User: The target is an HTH cro/C1-type domain-containing protein from Lactobacillaceae.

Target sequence: MEVIDTLATLHAERLKQGLSQRELADRIGMKQPQLAKIERLDSVPSFATLNRYAAGLGLKLKLSVIA

Starting nanobody, numbered sequentially: QVQLVESGGGLVQAGGSLRLSCAVSGRISSHYIGGWFRQAPGKEREFVATIIARSGKTLYADSVKGRFTISRDTAKNMVFLQMNSLKIEDTALYYCAVIQLGLGGGSGGYGDGIYWGQGTQVTVSS

The predicted pose of the binder on its target:
Amino acid sequence: MEVIDTLATLHAERLKQGLSQRELADRIGMKQPQLAKIERLDSVPSFATLNRYAAGLGLKLKLSVIA
Amino acid sequence: QVQLVESGGGLVQAGGSLRLSCAVSGRISSHYIGGWFRQAPGKEREFVATIIARSGKTLYADSVKGRFTISRDTAKNMVFLQMNSLKIEDTALYYCAVIQLGLGGGSGGYGDGIYWGQGTQVTVSS
Repeated sequence: MEVIDTLATLHAERLKQGLSQRELADRIGMKQPQLAKIERLDSVPSFATLNRYAAGLGLKLKLSVIA
Repeated sequence: QVQLVESGGGLVQAGGSLRLSCAVSGRISSHYIGGWFRQAPGKEREFVATIIARSGKTLYADSVKGRFTISRDTAKNMVFLQMNSLKIEDTALYYCAVIQLGLGGGSGGYGDGIYWGQGTQVTVSS
């Protein structure tokens, strides 16, 4: 799964939960402008950052290697 | 730069169906999230459904899951909402939404970056 597809999925989940960017950023210890850049794809987050994002939504990410 | 025009709203009896359409025009990337939200009088706008244009992956509010189906036509830049088994509580102004991803040079810092239509009214009567 590409990072772009993962980010789009997390973004949609944030919207489903009714969380603003500020609310999620506060929850995961991130500044709101940084979250906004990630959601616009103006910044490519590390896997650690993706996990923080997902955890803030009550989700887990699984990394797998495919042939 | 992006314009959204909803259509397909109207008056329908409970248990009936409606299909909403959203035409997206203007400069749009191939990487976007299409969505539907709704607002009943005196209530906050609430999430209904999203679709990731590239993958087709969907997400639904629990209250509509199994009754509503979001879809898109990427060639025509359209987003749809098929609403079946309509209930009186589905009565609301329905807004199409688009979130553009990856258009570089975008405006920094403003809101969620969501484009909204004017809305189309859905009224479910008993």

Advisor: Every structure and outcome here is a prediction, not an experimental result.

User: Compare I114D, in CDR3, with the starting nanobody: which binds more tightly?

Advisor: The variant is predicted to, and it becomes the baseline. Isoleucine only grazes target L15, and aspartate makes no lasting contact. A charged group may suit a position with little to bury, though the contacts don't explain the gain.

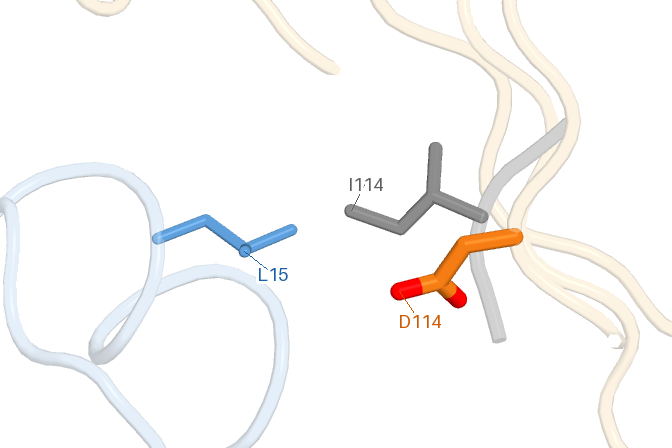
I114D near target L15, with the old side chain gray, the new one orange and target residues blue. Dashes in these pictures mark polar contacts in a single prediction; the description keeps to bonds found in a majority of the models.

User: Does binding survive H31F+I33V+L59P+G111S intact?

Advisor: No, predicted binding weakens sharply, leaving no reliable pose. In the baseline, CDR1's H31 and I33 rest against target I4 and H11, while CDR2's L59 covers target A12, E13 and K16. Proline could distort the backbone there, but no single substitution can be blamed.

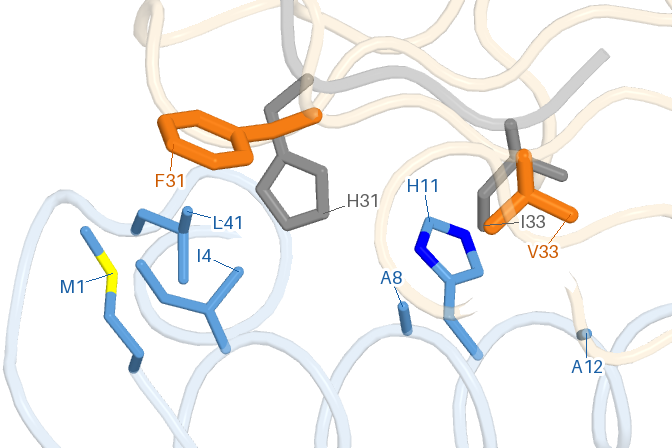
I33V and H31F with target I4, A8, H11 and A12.

User: How does H31Y+T50V+L59R+G102Y stack up against the baseline?

Advisor: Far behind in predicted binding, with no trustworthy placement. Arginine at 59 could bring positive charge near target K16, and tyrosine replaces a CDR3 glycine whose backbone hydrogen-bonds to that of target R40. Either might be costly.

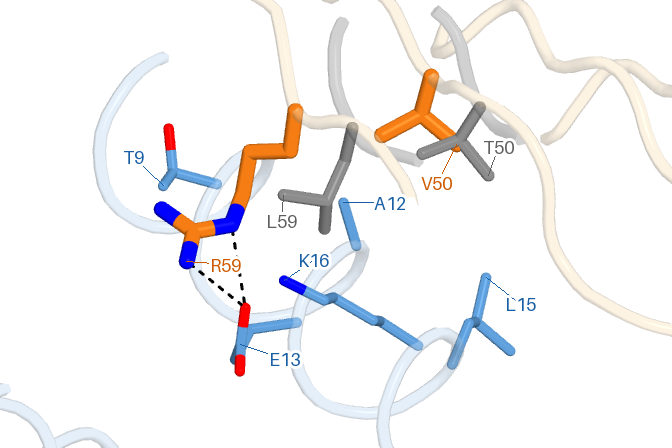
L59R and T50V with target A12, E13, L15 and K16.

User: Which binds more tightly, G108P+Y110N in CDR3 or the baseline?

Advisor: The variant is expected to, so both substitutions carry forward. P108 brushes target R40, where glycine had no steady contact, and position 110 trades a light touch on R40 for target R14 and Q21. Binder G111 gains a backbone hydrogen bond to target H11, while binder R54 and K57 settle against target I4 and T9. The pair may favor a better-fitting loop shape.

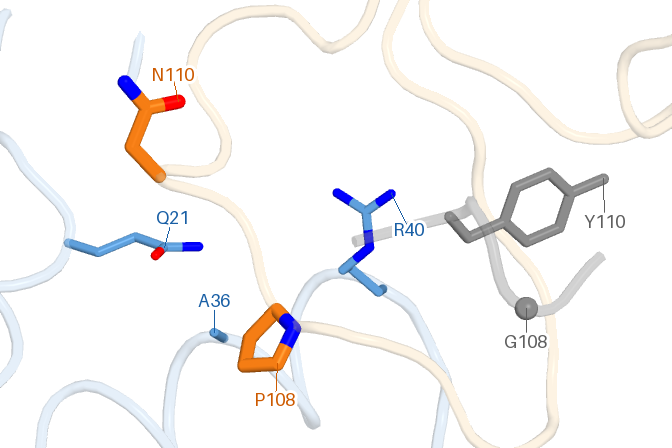
Y110N and G108P near target Q21 and R40, with the old binder laid onto the new pose.

User: Does binding hold up under R54I+G102S+G111S+D112L?

Advisor: No, it is predicted to fall steeply. Binder R54 and D112 lose their salt bridges to target D5 and R14, which hydrocarbon side chains cannot form. The backbone hydrogen bonds from binder G102 to target R40, and from G111 to target H11 and R14, also vanish. A new hydrogen bond from binder S55 to target D5 apparently cannot compensate.

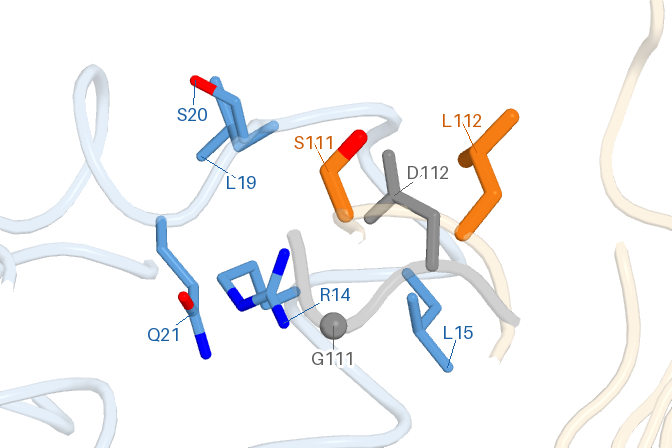
G111S and D112L near target R14 and L15, with the old binder laid onto the new pose.

User: Where does A53S+I99V+Q100D+G106Y stand against the baseline?

Advisor: Ahead in predicted binding, making it the new baseline. Positions 53, 100 and 106 have no steady target contact before or after, and the smaller V99 eases off target H11 and L15. Elsewhere, binder G105 gains a backbone hydrogen bond to target D42, and binder S107 meets target R40. The benefit may come indirectly through CDR3's shape, with no one substitution to credit.

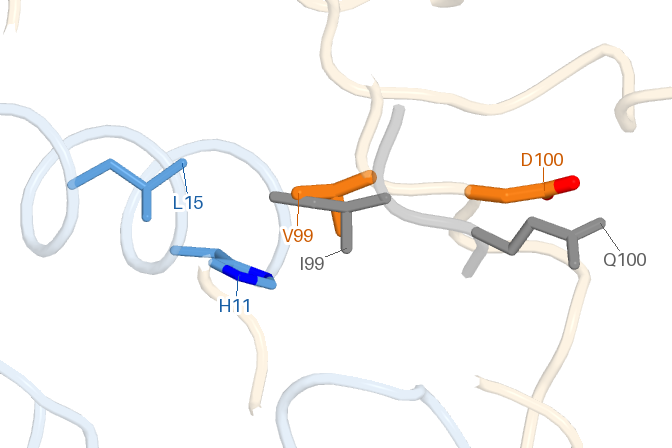
I99V and Q100D with target H11 and L15.

User: Which is the tighter binder, L59F+G105Y+S107V+G111T or the baseline?

Advisor: The baseline, by prediction. F59 reaches target T9 and K16 but leaves E13. Y105 loses the bond to target D42, V107 loosens from target R40, and T111 keeps the bond to target R14 but not H11. Binder Y60's backbone bond to target K16 and D112's salt bridge also go, suggesting that added bulk displaces useful polar contacts.

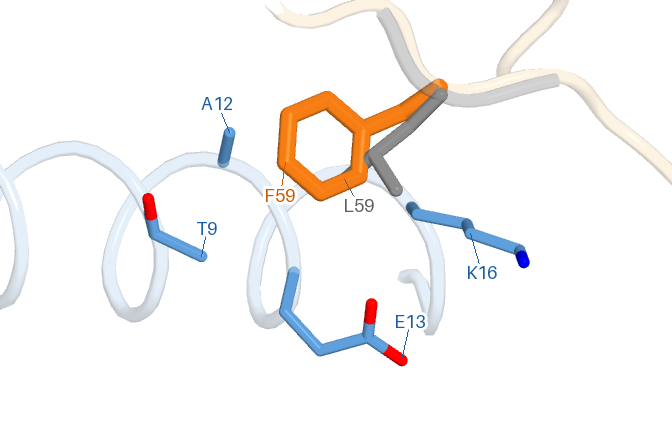
L59F with target T9, A12, E13 and K16.

User: Does binding survive I33T?

Advisor: No, modelled binding drops heavily, and the pose becomes uncertain. Binder I33 sits against H11 and A12 on a target helix. Threonine is shorter and more polar, so it probably covers that patch poorly.

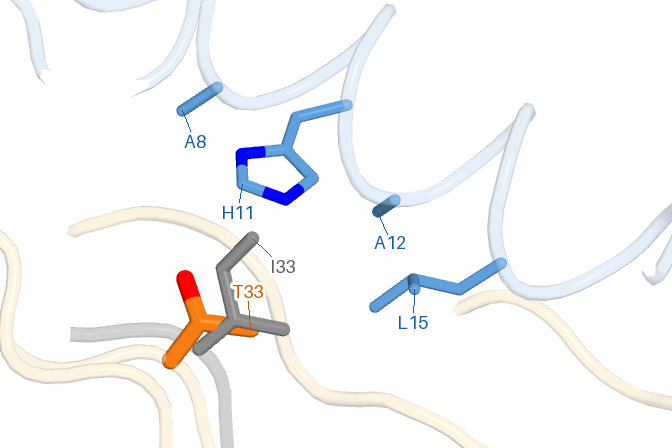
I33T with target A8, H11, A12 and L15, the variant laid onto the baseline's pose.

User: How does H31E+I52L+L59Y+G109E fare?

Advisor: It is predicted to trail far behind, without a dependable pose. It reshapes two CDR2 contacts, I52 against target A8 and T9, and L59 against target A12 and E13. It also adds negative charges at lightly contacting positions, so the cause remains unresolved.

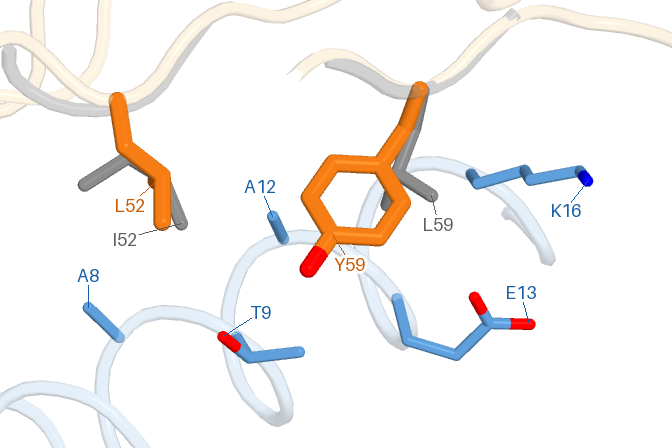
L59Y and I52L with target A8, T9, A12 and E13, the variant laid onto the baseline's pose.

User: Compare I33M with the baseline: which binds more tightly?

Advisor: The baseline, by a wide predicted margin. Methionine still contacts target H11 and A12, but binder I52 and K57 lose touch with target T9. Hydrophobicity alone seems insufficient: isoleucine's compact, branched shape may help seat CDR2 as well.

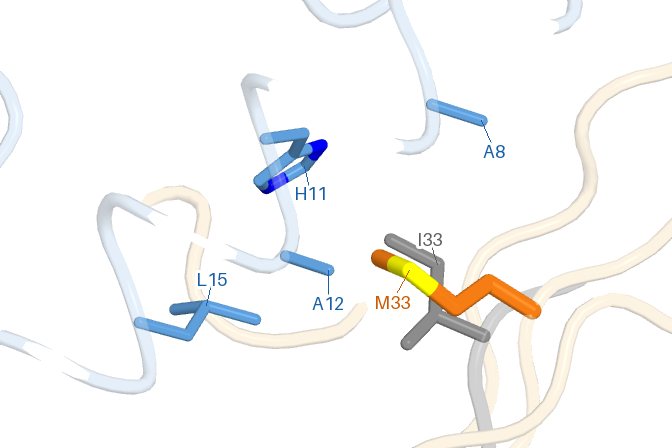
I33M with target A8, H11, A12 and L15.

User: Does binding come through I33S+G104E intact?

Advisor: No, it is computed to be much weaker, in a different pose. S33 hydrogen-bonds to target H11 but no longer covers A12, and E104 loses glycine's faint contacts with target R40 and D42. This fits a need for isoleucine at 33, though glutamate may contribute.

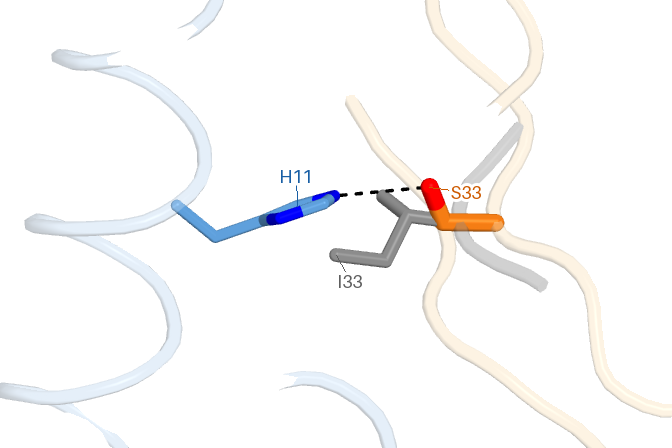
I33S with target H11, the old binder laid onto the new pose.

User: How does H31R+L59A+L101F+G104L measure up?

Advisor: Far below the baseline in predicted binding, with no convincing pose. Alanine removes most of the side chain covering target A12 and E13. The other substitutions add bulk where the binder only skims the target, around I4, R40 and L41. Lost packing and crowding are both plausible.

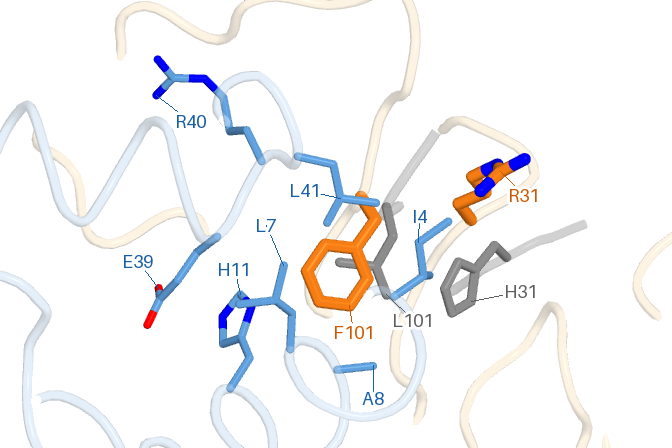
L101F and H31R with target I4, A8, H11, R40 and L41.

User: Which binds more tightly, G111P or the baseline?

Advisor: The baseline is predicted to. Glycine's backbone bonds to target H11 and R14 give way to glancing contacts with R14 and Q21. Binder G105, S107 and D112 also lose their holds on target D42, R40 and L15, respectively. Proline lacks a backbone NH and restricts the loop, which may need glycine's freedom here.

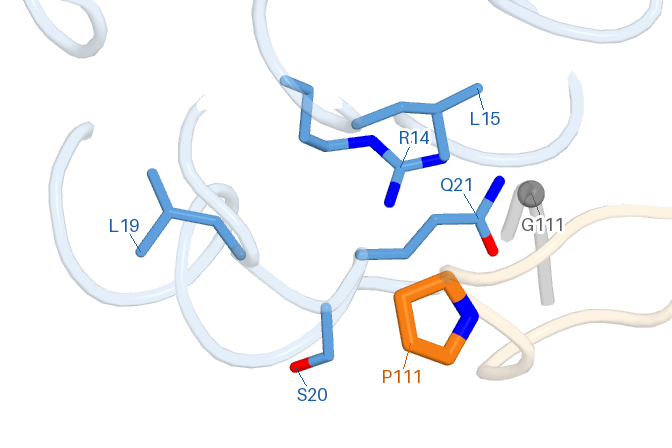
G111P near target R14, L15 and Q21, with the old binder laid onto the new pose.

User: Does binding survive G105W?

Advisor: Yes, predicted binding is about level, and the baseline keeps its glycine. Tryptophan merely grazes target D42 and loses the backbone hydrogen bond, suggesting that this bond is dispensable.

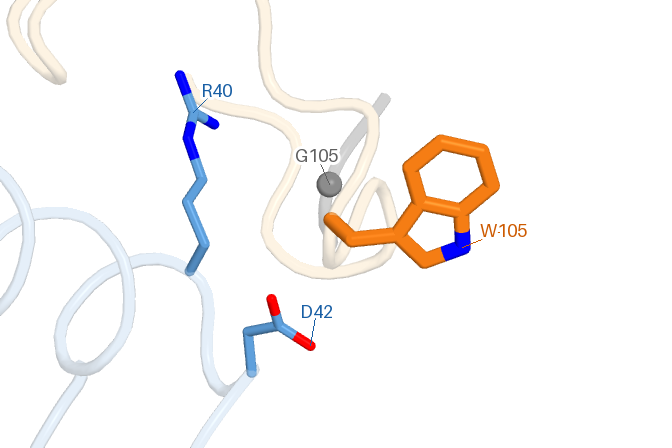
G105W with target R40 and D42.

User: How does I52T+D114I stack up?

Advisor: Far behind, in the prediction. T52 keeps target A8 but loses T9, and the restored I114 brushes target L15. CDR3 loses its contacts from G105 to target D42, S107 to R40 and G111 to H11. Isoleucine at 114 was already less favored, so T52's share is unclear.

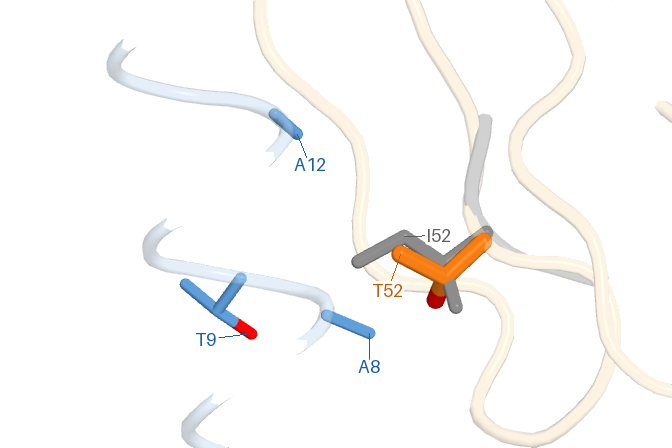
I52T with target A8, T9 and A12.

User: Which is tighter, T50I in CDR2 or the baseline?

Advisor: The baseline is expected to be. Isoleucine presses on target A12 and L15, which threonine hardly reaches. However, framework F47 loses target L15, framework Y60 loses its bond to target K16, and binder S107 leaves target R40. The larger side chain may wedge its neighbors away.

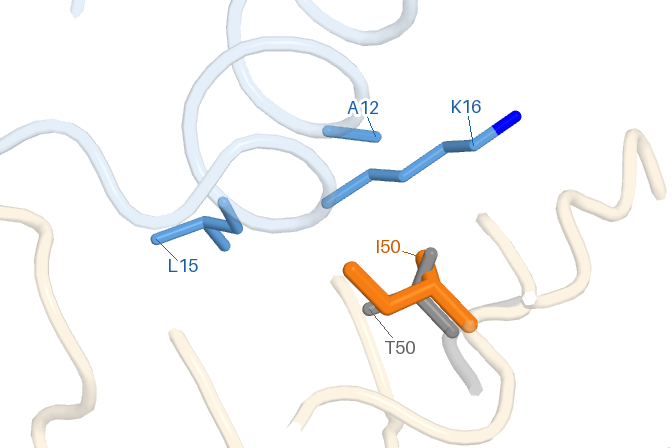
T50I with target A12, L15 and K16.

User: Which design is best overall?

Advisor: The one carrying A53S+I99V+Q100D+G106Y+G108P+Y110N+I114D. It is predicted to bind far better than the start, with a confidently modelled interface.

Its sequence: QVQLVESGGGLVQAGGSLRLSCAVSGRISSHYIGGWFRQAPGKEREFVATIISRSGKTLYADSVKGRFTISRDTAKNMVFLQMNSLKIEDTALYYCAVVDLGLGGYSPGNGDGDYWGQGTQVTVSS

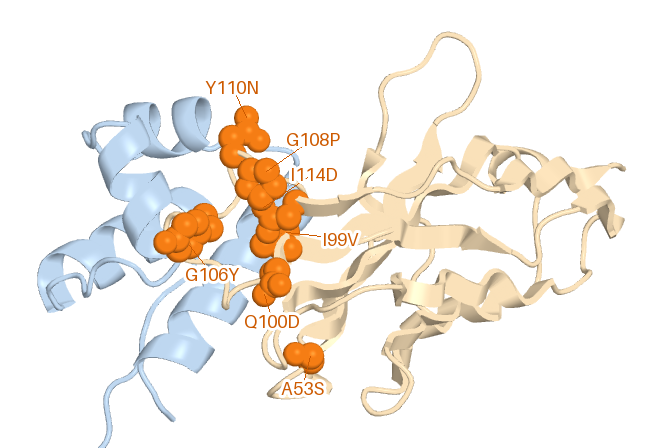
The whole final complex, with the target pale blue, the binder pale orange and side chains that differ from the start as orange spheres.

User: What does this target want from a binder?

Advisor: The predictions favor closely fitted hydrophobic side chains along the target helix from A8 to K16. Binder I33 covers H11 and A12, I52 covers A8 and T9, L59 covers A12 and E13, and F47 covers L15 and K16. Isoleucine at 33 has the clearest support, since threonine and methionine each do much worse alone. Every variant replacing L59 also falls behind, though always with other substitutions.

Around that core, the favored design pairs positive R54 with target D5 and negative D112 with target R14. It uses backbone hydrogen bonds from Y60 to target K16 and from G111 to target H11 and R14. The predicted gains come from changes with little direct contact, mostly in CDR3, including aspartate at 114.

The predictions argue against replacing I33, enlarging T50 to isoleucine or putting proline at 111. Trading the salt bridges for hydrophobic residues also looks risky, and tryptophan at 105 is tolerated but adds nothing.